# A nanobody against a HIT domain protein

The target is a HIT domain-containing protein from an Acetobacteraceae bacterium. Its binding site combines exposed strand backbone, a hydrophobic patch and acidic helical residues.

Target sequence: MVTPYDPNNIFAKIIKGAIPAKIIARNEYAIAFYNIQPQAKFHALVIPTGPYRNFSDFNVNASPKEHHAFWNLTQEVASLLEEHYLEETKDKNLAGFRLITNKGPASGQEVEHFHVHILGGEKLASLNTKA

Starting nanobody: QVQLQESGGGLVQAGGSLRLSCAASGRTSGIYWMGWFRKAPGKEREFVAAINWRSGSTYYADSVKGRFAFSRDNAKNTVYLQMNSLKPEDTAVYYCVASPRLLISINTESEYDYWGQGTQVTVSS

The predicted pose of the binder on its target:
């Protein structure tokens, strides 16, 4: 069963400027901003500006220009993170990052607007935590 | 220490254009971001534009996107804000800003350590 995209979700509101976000970078088709409840020392979200509910929706329905812009912005933020933490800590082992995207309730997706988490700035916990 | 000096402000009729300049001096090699904020009468200071000094990538507030263009001249340590199709609501004091930190929130004024004195832009109807 496919749930339609809800244009009133919190990420759609950030795109419209209806609620504020701390912007890291943006381009024509994507926005990167800090997560308000960070799960790591660095925790950002990258979202497309188009109305895609999850990775599958974005992958199937976004244009080539939207794909290019989204992943380029993701790389731009990851590069800023790596350079920053290498410079700040002098320890390349703390400059790595993890990308996470969730689809559906089993993965813990809470907002049905496609987003990729970028986590870093410290040694991250194991890939999956015990319940 | 970095000093920022704006120029190019003035009075212009609606629909007109102005070009603001901001010259940076001092220890400019450590700057990663430059930008513009503005303060209109009765309003809070707001983000206008930013440029990543290393990459040259530019970012704009929605209210100015398509009308304003931000550029740099590395040889002169100077950035420019070309303001076209000016409207009365663009009337404000415009501040050049700079940050020595790479990983910032570009639209948050507290991320910018260095501020110019401001230049007045007045757009008459």

Structures and outcomes are all computed, and nothing here has been measured in a laboratory. Numbering is sequential along each chain, not by antibody convention. Residues belong to the nanobody unless marked as the target's. The parent is the best design so far.

## Phenylalanine in place of Ile104

Q: Ile104, in CDR3, grazes target Ile23, Ile24 and Tyr34. This mutation would impair predicted recognition. True?

A: True, and the parent stays. Phenylalanine grazes the same residues, and Leu102 gains contact with target His84. These contacts do not explain the decline.

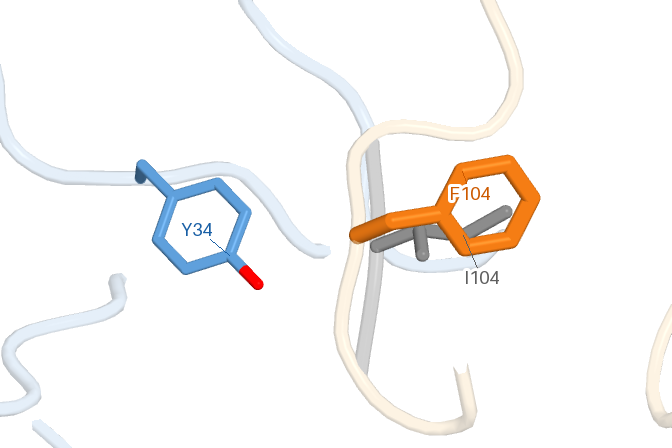
Phenylalanine in place of Ile104 near target Tyr34, with the old side chain gray, the new orange and the target blue. Here and below, any dashes link polar atoms that lie close in one sampled model; only those that persist from model to model count as bonds in the text.

## Glutamate in place of Tyr59, serine in place of Asn107

Q: Tyr59, in CDR2, rests on target Ala25 and Arg26 and hydrogen-bonds to target Glu76. Asn107, in CDR3, hydrogen-bonds to the backbone of target Ala21 and Ile23. Does this pair raise predicted affinity?

A: No, it falls sharply, and no reliable binding arrangement emerges. Glutamate may repel target Glu76, and serine may be too short for both backbone bonds. Either could be responsible.

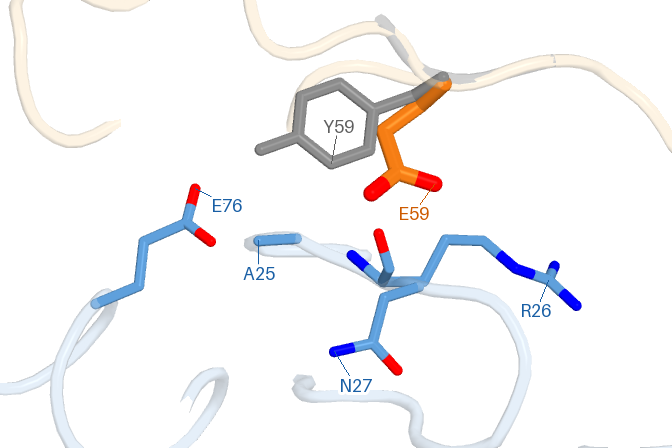
Glutamate in place of Tyr59, overlaid on the parent's pose near target Arg26 and Glu76.

## Glutamate in place of Leu103

Q: Leu103, in CDR3, nestles against target Phe42, Leu80 and His84. Is this mutant predicted to bind less or more avidly than the parent?

A: Far less avidly, with no dependable docking. Burying a carboxylate in this largely hydrophobic patch probably costs it water without offering enough in return.

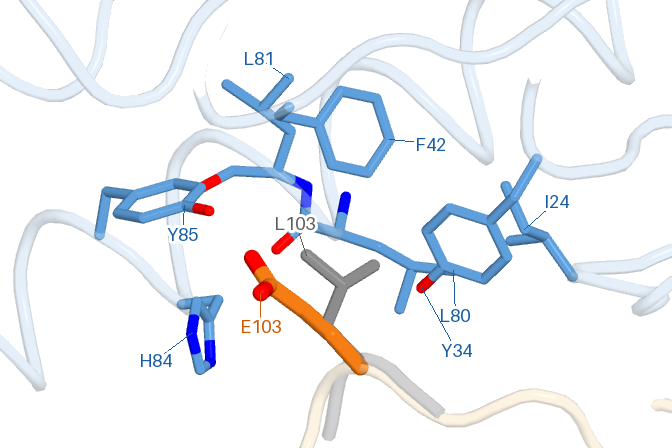
Glutamate in place of Leu103, overlaid on the parent's pose near target Phe42, Leu80 and His84.

## Tryptophan in place of Ser105

Q: Ser105, in CDR3, lies against target Lys22 and Tyr34 and hydrogen-bonds to the backbone of target Ile23. With tryptophan, does the modelled hold change?

A: Yes, it loses much of its hold, and its placement becomes uncertain. The bulky ring probably cannot fit where the loop runs so close to the target.

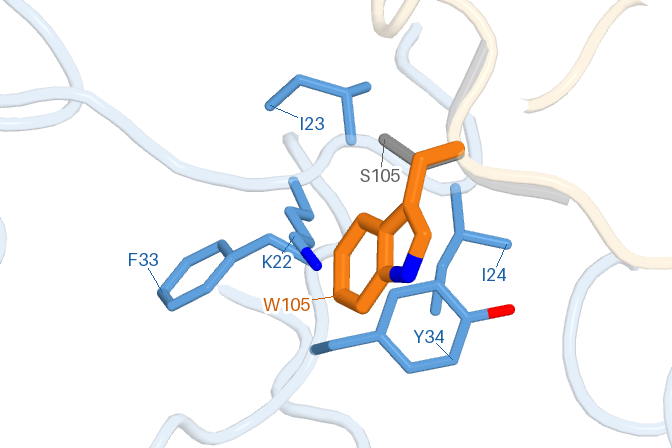
Tryptophan in place of Ser105, overlaid on the parent's pose near target Lys22, Ile23 and Tyr34.

## Isoleucine in place of Arg54

Q: Arg54, in CDR2, forms a salt bridge with target Glu83. This mutation would impair predicted recognition. True?

A: True, severely, and no convincing complex forms. Isoleucine has neither arginine's reach nor its charge, suggesting that the salt bridge is an important anchor.

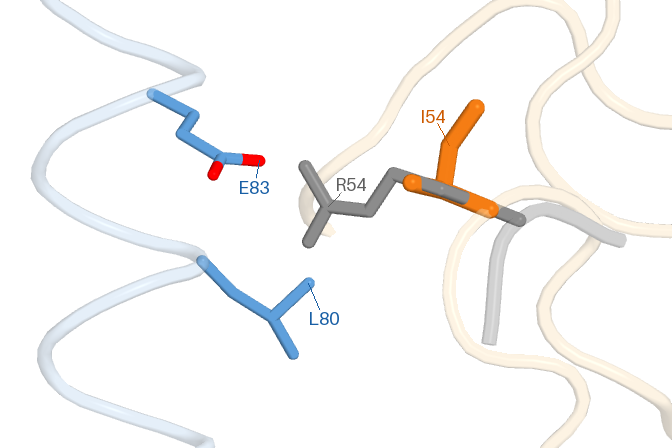
Isoleucine in place of Arg54 near target Leu80 and Glu83.

## Proline in place of Ser105, arginine in place of Asn107

Q: Both original residues hydrogen-bond to the backbone of target Ile23. Is a gain in affinity expected?

A: No, a large loss is, with the docking unresolved. Proline cannot donate hydrogen bonds and constrains the loop, while arginine may be too long. Their effects cannot be separated.

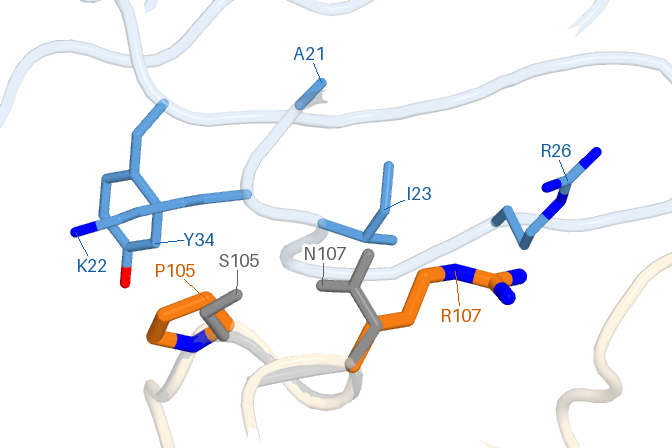
Proline in place of Ser105 and arginine in place of Asn107, overlaid on the parent's pose near target Ala21 and Ile23.

## Arginine in place of Tyr32, methionine in place of Ile104, phenylalanine in place of Ser105

Q: Tyr32, in CDR1, hydrogen-bonds to target Glu87. Ile104 makes glancing contacts, and Ser105 sits against target Lys22 and Tyr34. Is predicted binding less or more avid?

A: Much less avid, with no trustworthy placement. Crowding at 105 would echo the tryptophan result, though the other mutations may contribute.

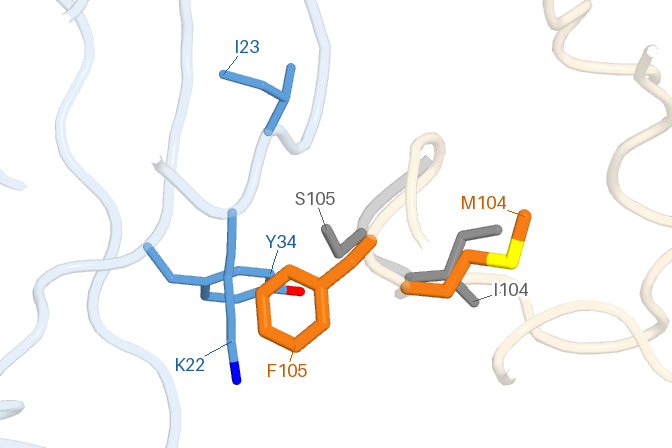
Methionine in place of Ile104 and phenylalanine in place of Ser105 near target Lys22 and Tyr34.

## Valine in place of Leu103, phenylalanine in place of Ile104, serine in place of Tyr112

Q: In CDR3, Leu103 occupies the hydrophobic patch, Ile104 skims the target and Tyr112 has no consistent contact. Does this mutant hold on differently in the model?

A: Yes, far more weakly, without a settled position. Phe104 is already unfavorable alone, and the shorter valine may underfill the patch.

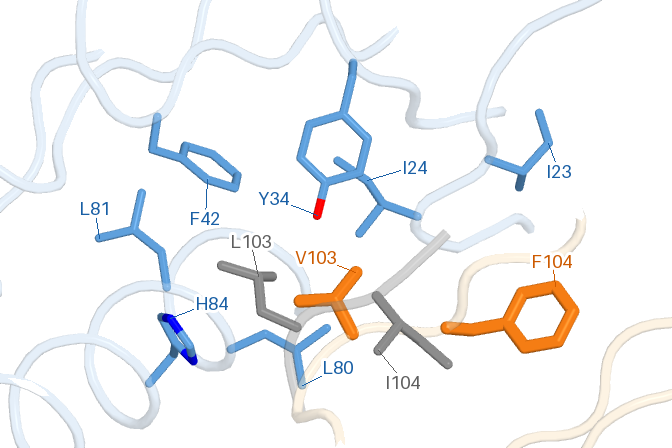
Valine in place of Leu103 and phenylalanine in place of Ile104, overlaid on the parent's pose near target Tyr34 and Phe42.

## Lysine in place of Tyr32, valine in place of Leu102

Q: Tyr32 hydrogen-bonds to target Glu87, and Leu102, in CDR3, leans on target Leu80 and Glu83. These mutations would impair predicted recognition. True?

A: Not true; it improves, and this mutant becomes the parent. Lys32 lightly touches target Glu83 and Glu87, Val102 adds target His84 to its contacts, and Trp33 meets target Leu80. Charge complementarity, a closer fit or both may account for the gain.

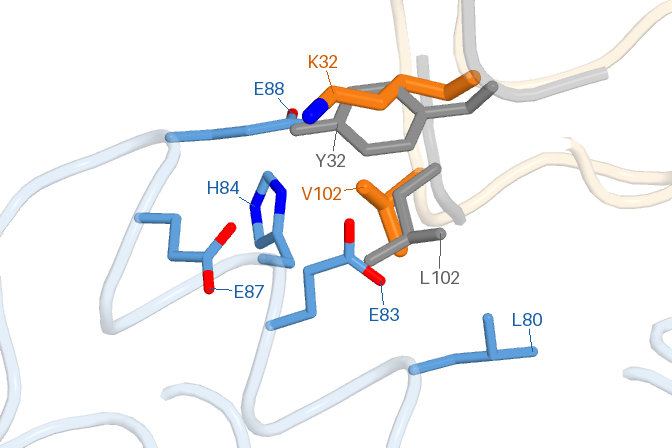
Lysine in place of Tyr32 and valine in place of Leu102 near target Glu83, His84 and Glu87.

## Arginine in place of Lys32, methionine in place of Arg54, glutamate in place of Ser57

Q: Lys32 brushes target Glu83 and Glu87, Arg54 pairs with that same Glu83, and Ser57, in CDR2, grazes target Glu76. Does computed affinity rise?

A: No, it drops steeply, and no firm pose is found. Removing a positive charge and adding a negative one probably both suit this acidic surface poorly.

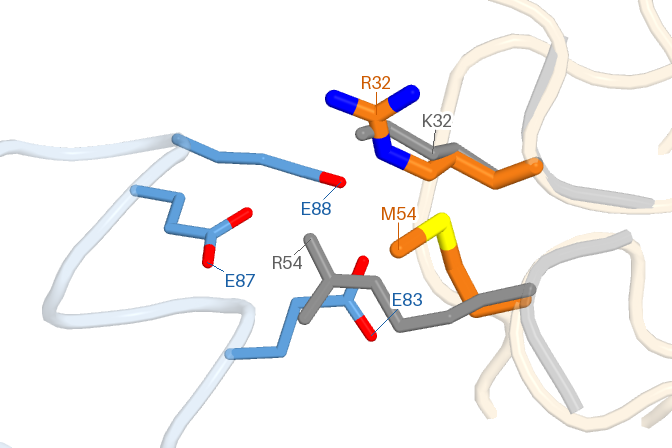
Arginine in place of Lys32 and methionine in place of Arg54, overlaid on the parent's pose near target Glu83 and Glu87.

## Threonine in place of Ser105

Q: In this parent, Ser105 touches target Lys22 and Tyr34. Would you expect the modelled mutant to bind less or more avidly?

A: The prediction is more avid binding, so it becomes the parent. Threonine keeps only the contact with target Lys22, and Ile104 loses a backbone hydrogen bond to target Tyr34. A small hydroxyl-bearing residue appears to fit, but the contacts leave the gain unexplained.

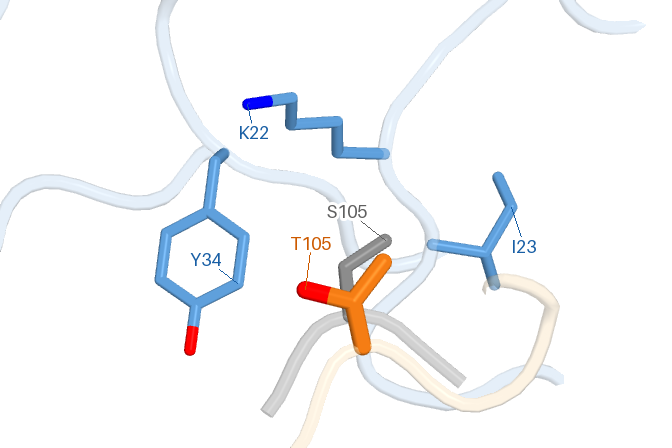
Threonine in place of Ser105 near target Lys22, Ile23 and Tyr34.

## Tyrosine in place of Arg54, asparagine in place of Ile106

Q: Arg54 pairs with target Glu83. Ile106, in CDR3, lies on target Ile23 and Ile24 and shares a backbone hydrogen bond with the former. Does the predicted hold change?

A: Yes, it weakens greatly, leaving no credible docking. Losing the salt bridge could suffice, and polar asparagine probably suits the two isoleucines poorly.

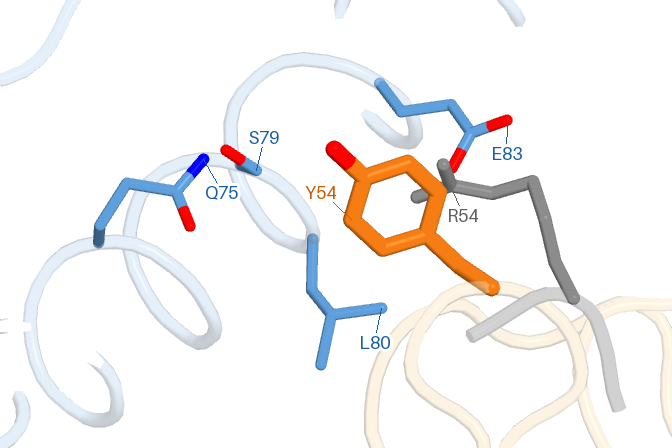
Tyrosine in place of Arg54 near target Leu80 and Glu83.

## Histidine in place of Arg54, alanine in place of Ser57, leucine in place of Ile106

Q: The originals respectively pair with target Glu83, skim target Glu76 and rest on target Ile23 and Ile24. These mutations would impair predicted recognition. True?

A: True, and greatly; the complex is left uncertain. Short, mostly neutral histidine is probably a poor substitute for arginine, although the milder mutations are not tested separately.

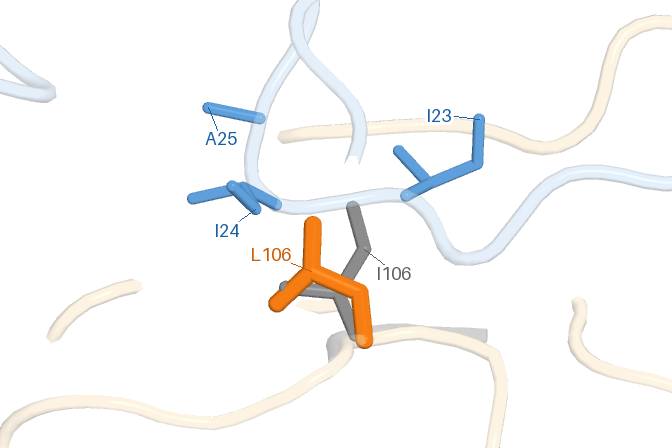
Leucine in place of Ile106 near target Ile23 and Ile24.

## Glycine in place of Val102, isoleucine in place of Leu103, serine in place of Thr105

Q: Val102 contacts target Leu80, Glu83 and His84, Leu103 meets target Phe42 and His84, and Thr105 touches target Lys22. Is this a predicted affinity gain?

A: No, it is a large loss, and the nanobody docks differently. Gly102 and Ile103 merely brush target His84, while Ser105 moves against target Ile24. Lost hydrophobic packing is a likely cause.

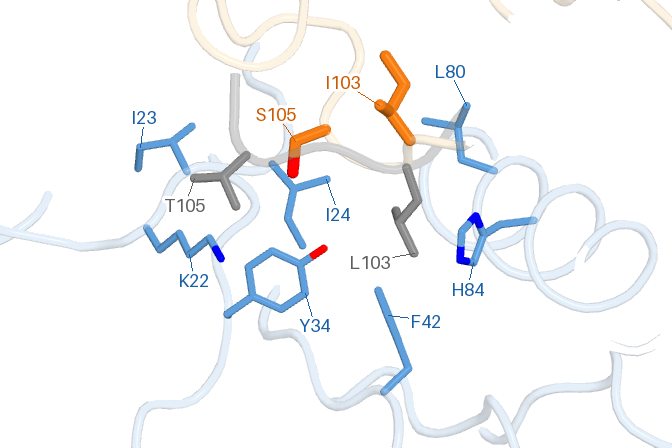
Isoleucine in place of Leu103 and serine in place of Thr105 near target Ile24, Phe42 and His84.

## Serine in place of Trp53, phenylalanine in place of Ile104, glycine in place of Asn107

Q: Trp53, in CDR2, has no persistent contact, Ile104 has only faint ones, and Asn107 bonds to the backbone of target Ala21 and Ile23. Is computed binding less or more avid?

A: Far less avid, with no reliable orientation. Glycine has no side chain for hydrogen bonding, which may compound the earlier cost of Phe104.

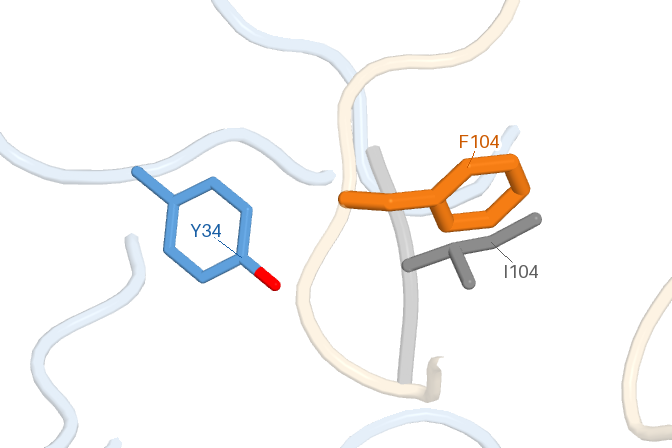
Phenylalanine in place of Ile104 near target Tyr34.

## Leucine in place of Trp33, arginine in place of Asn52, serine in place of Thr105

Q: Trp33, in CDR1, grazes target Ile24 and Leu80. Asn52, in CDR2, grazes target Glu76 and Leu80, and Thr105 touches target Lys22. Does the modelled hold change?

A: Yes, it holds on far better and becomes the parent. Arg52 hydrogen-bonds to the backbone of target Ile24 and lies against target Leu80. Leu33 makes no lasting contact, and Ser105 bonds to the backbone of target Ile23.

Elsewhere, Arg54 gains a salt bridge to target Glu87 as Lys32 loses one, and Val102 adds packing and a backbone hydrogen bond with target Glu88. The smaller leucine may make room for arginine's reach, but no single mutation can take the credit.

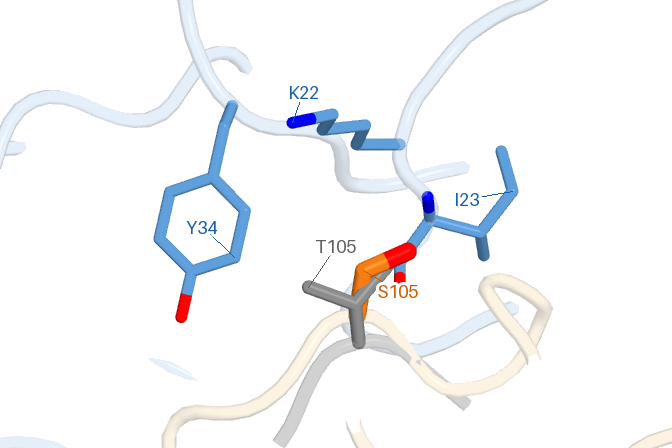
Serine in place of Thr105 near target Lys22, Ile23 and Tyr34.

## Lysine in place of Val102, glutamate in place of Ser105

Q: Val102 contacts target Leu80, Glu83, His84 and Glu88, while Ser105 touches target Lys22 and bonds to the backbone of target Ile23. These mutations would impair predicted recognition. True?

A: True, by a wide margin, so the parent stays. Lys102 forms a salt bridge with target Glu83, and Glu105 with target Lys22. However, 102 loses target His84 and Glu88, 105 loses its bond to the target backbone, and Leu103 loses a backbone bond to target Tyr34. Salt bridges from Lys32 to target Glu83 and Arg54 to target Glu87 also vanish. The new charge pairs seem to displace more than they add.

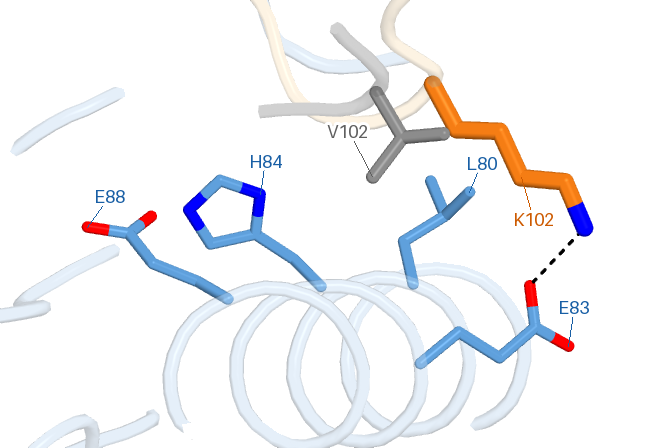
Lysine in place of Val102 near target Glu83, His84 and Glu88.

## What this target wants from a binder

The best design differs from the start by Lys32, Leu33, Arg52 and Val102. Its predicted binding is far better, and its interface is modelled with confidence.

Final nanobody: QVQLQESGGGLVQAGGSLRLSCAASGRTSGIKLMGWFRKAPGKEREFVAAIRWRSGSTYYADSVKGRFAFSRDNAKNTVYLQMNSLKPEDTAVYYCVASPRVLISINTESEYDYWGQGTQVTVSS

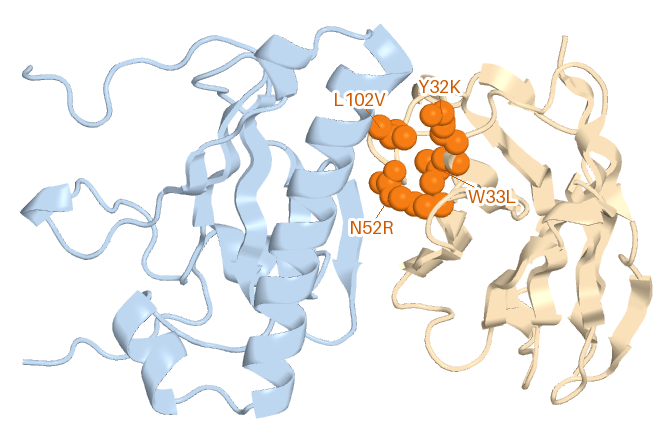
The final complex, with the target pale blue, the nanobody pale orange and the changed side chains as orange spheres.

The predictions favor hydrophobic side chains at 102 and 103, with valine against target Leu80 and His84 and leucine against target Phe42, Leu80, Leu81 and His84. Beside them, a small serine or threonine at 105, hydrophobic Ile106 and hydrogen-bonding Asn107 follow the target's backbone around Ile23.

They also favor positive charges facing the acidic helix: Arg54 for target Glu83 and Glu87, and Lys32 for target Glu83. Arg52, introduced alongside Leu33, reaches the backbone of target Ile24. Tyr59 bonds to target Glu76, and framework Asp62 pairs with target Arg26, though Asp62 is never varied.

The predictions argue against removing the charge at 54, burying a charge at 103, placing aromatic rings at 104 or 105, and adding salt bridges at the expense of existing packing and backbone bonds.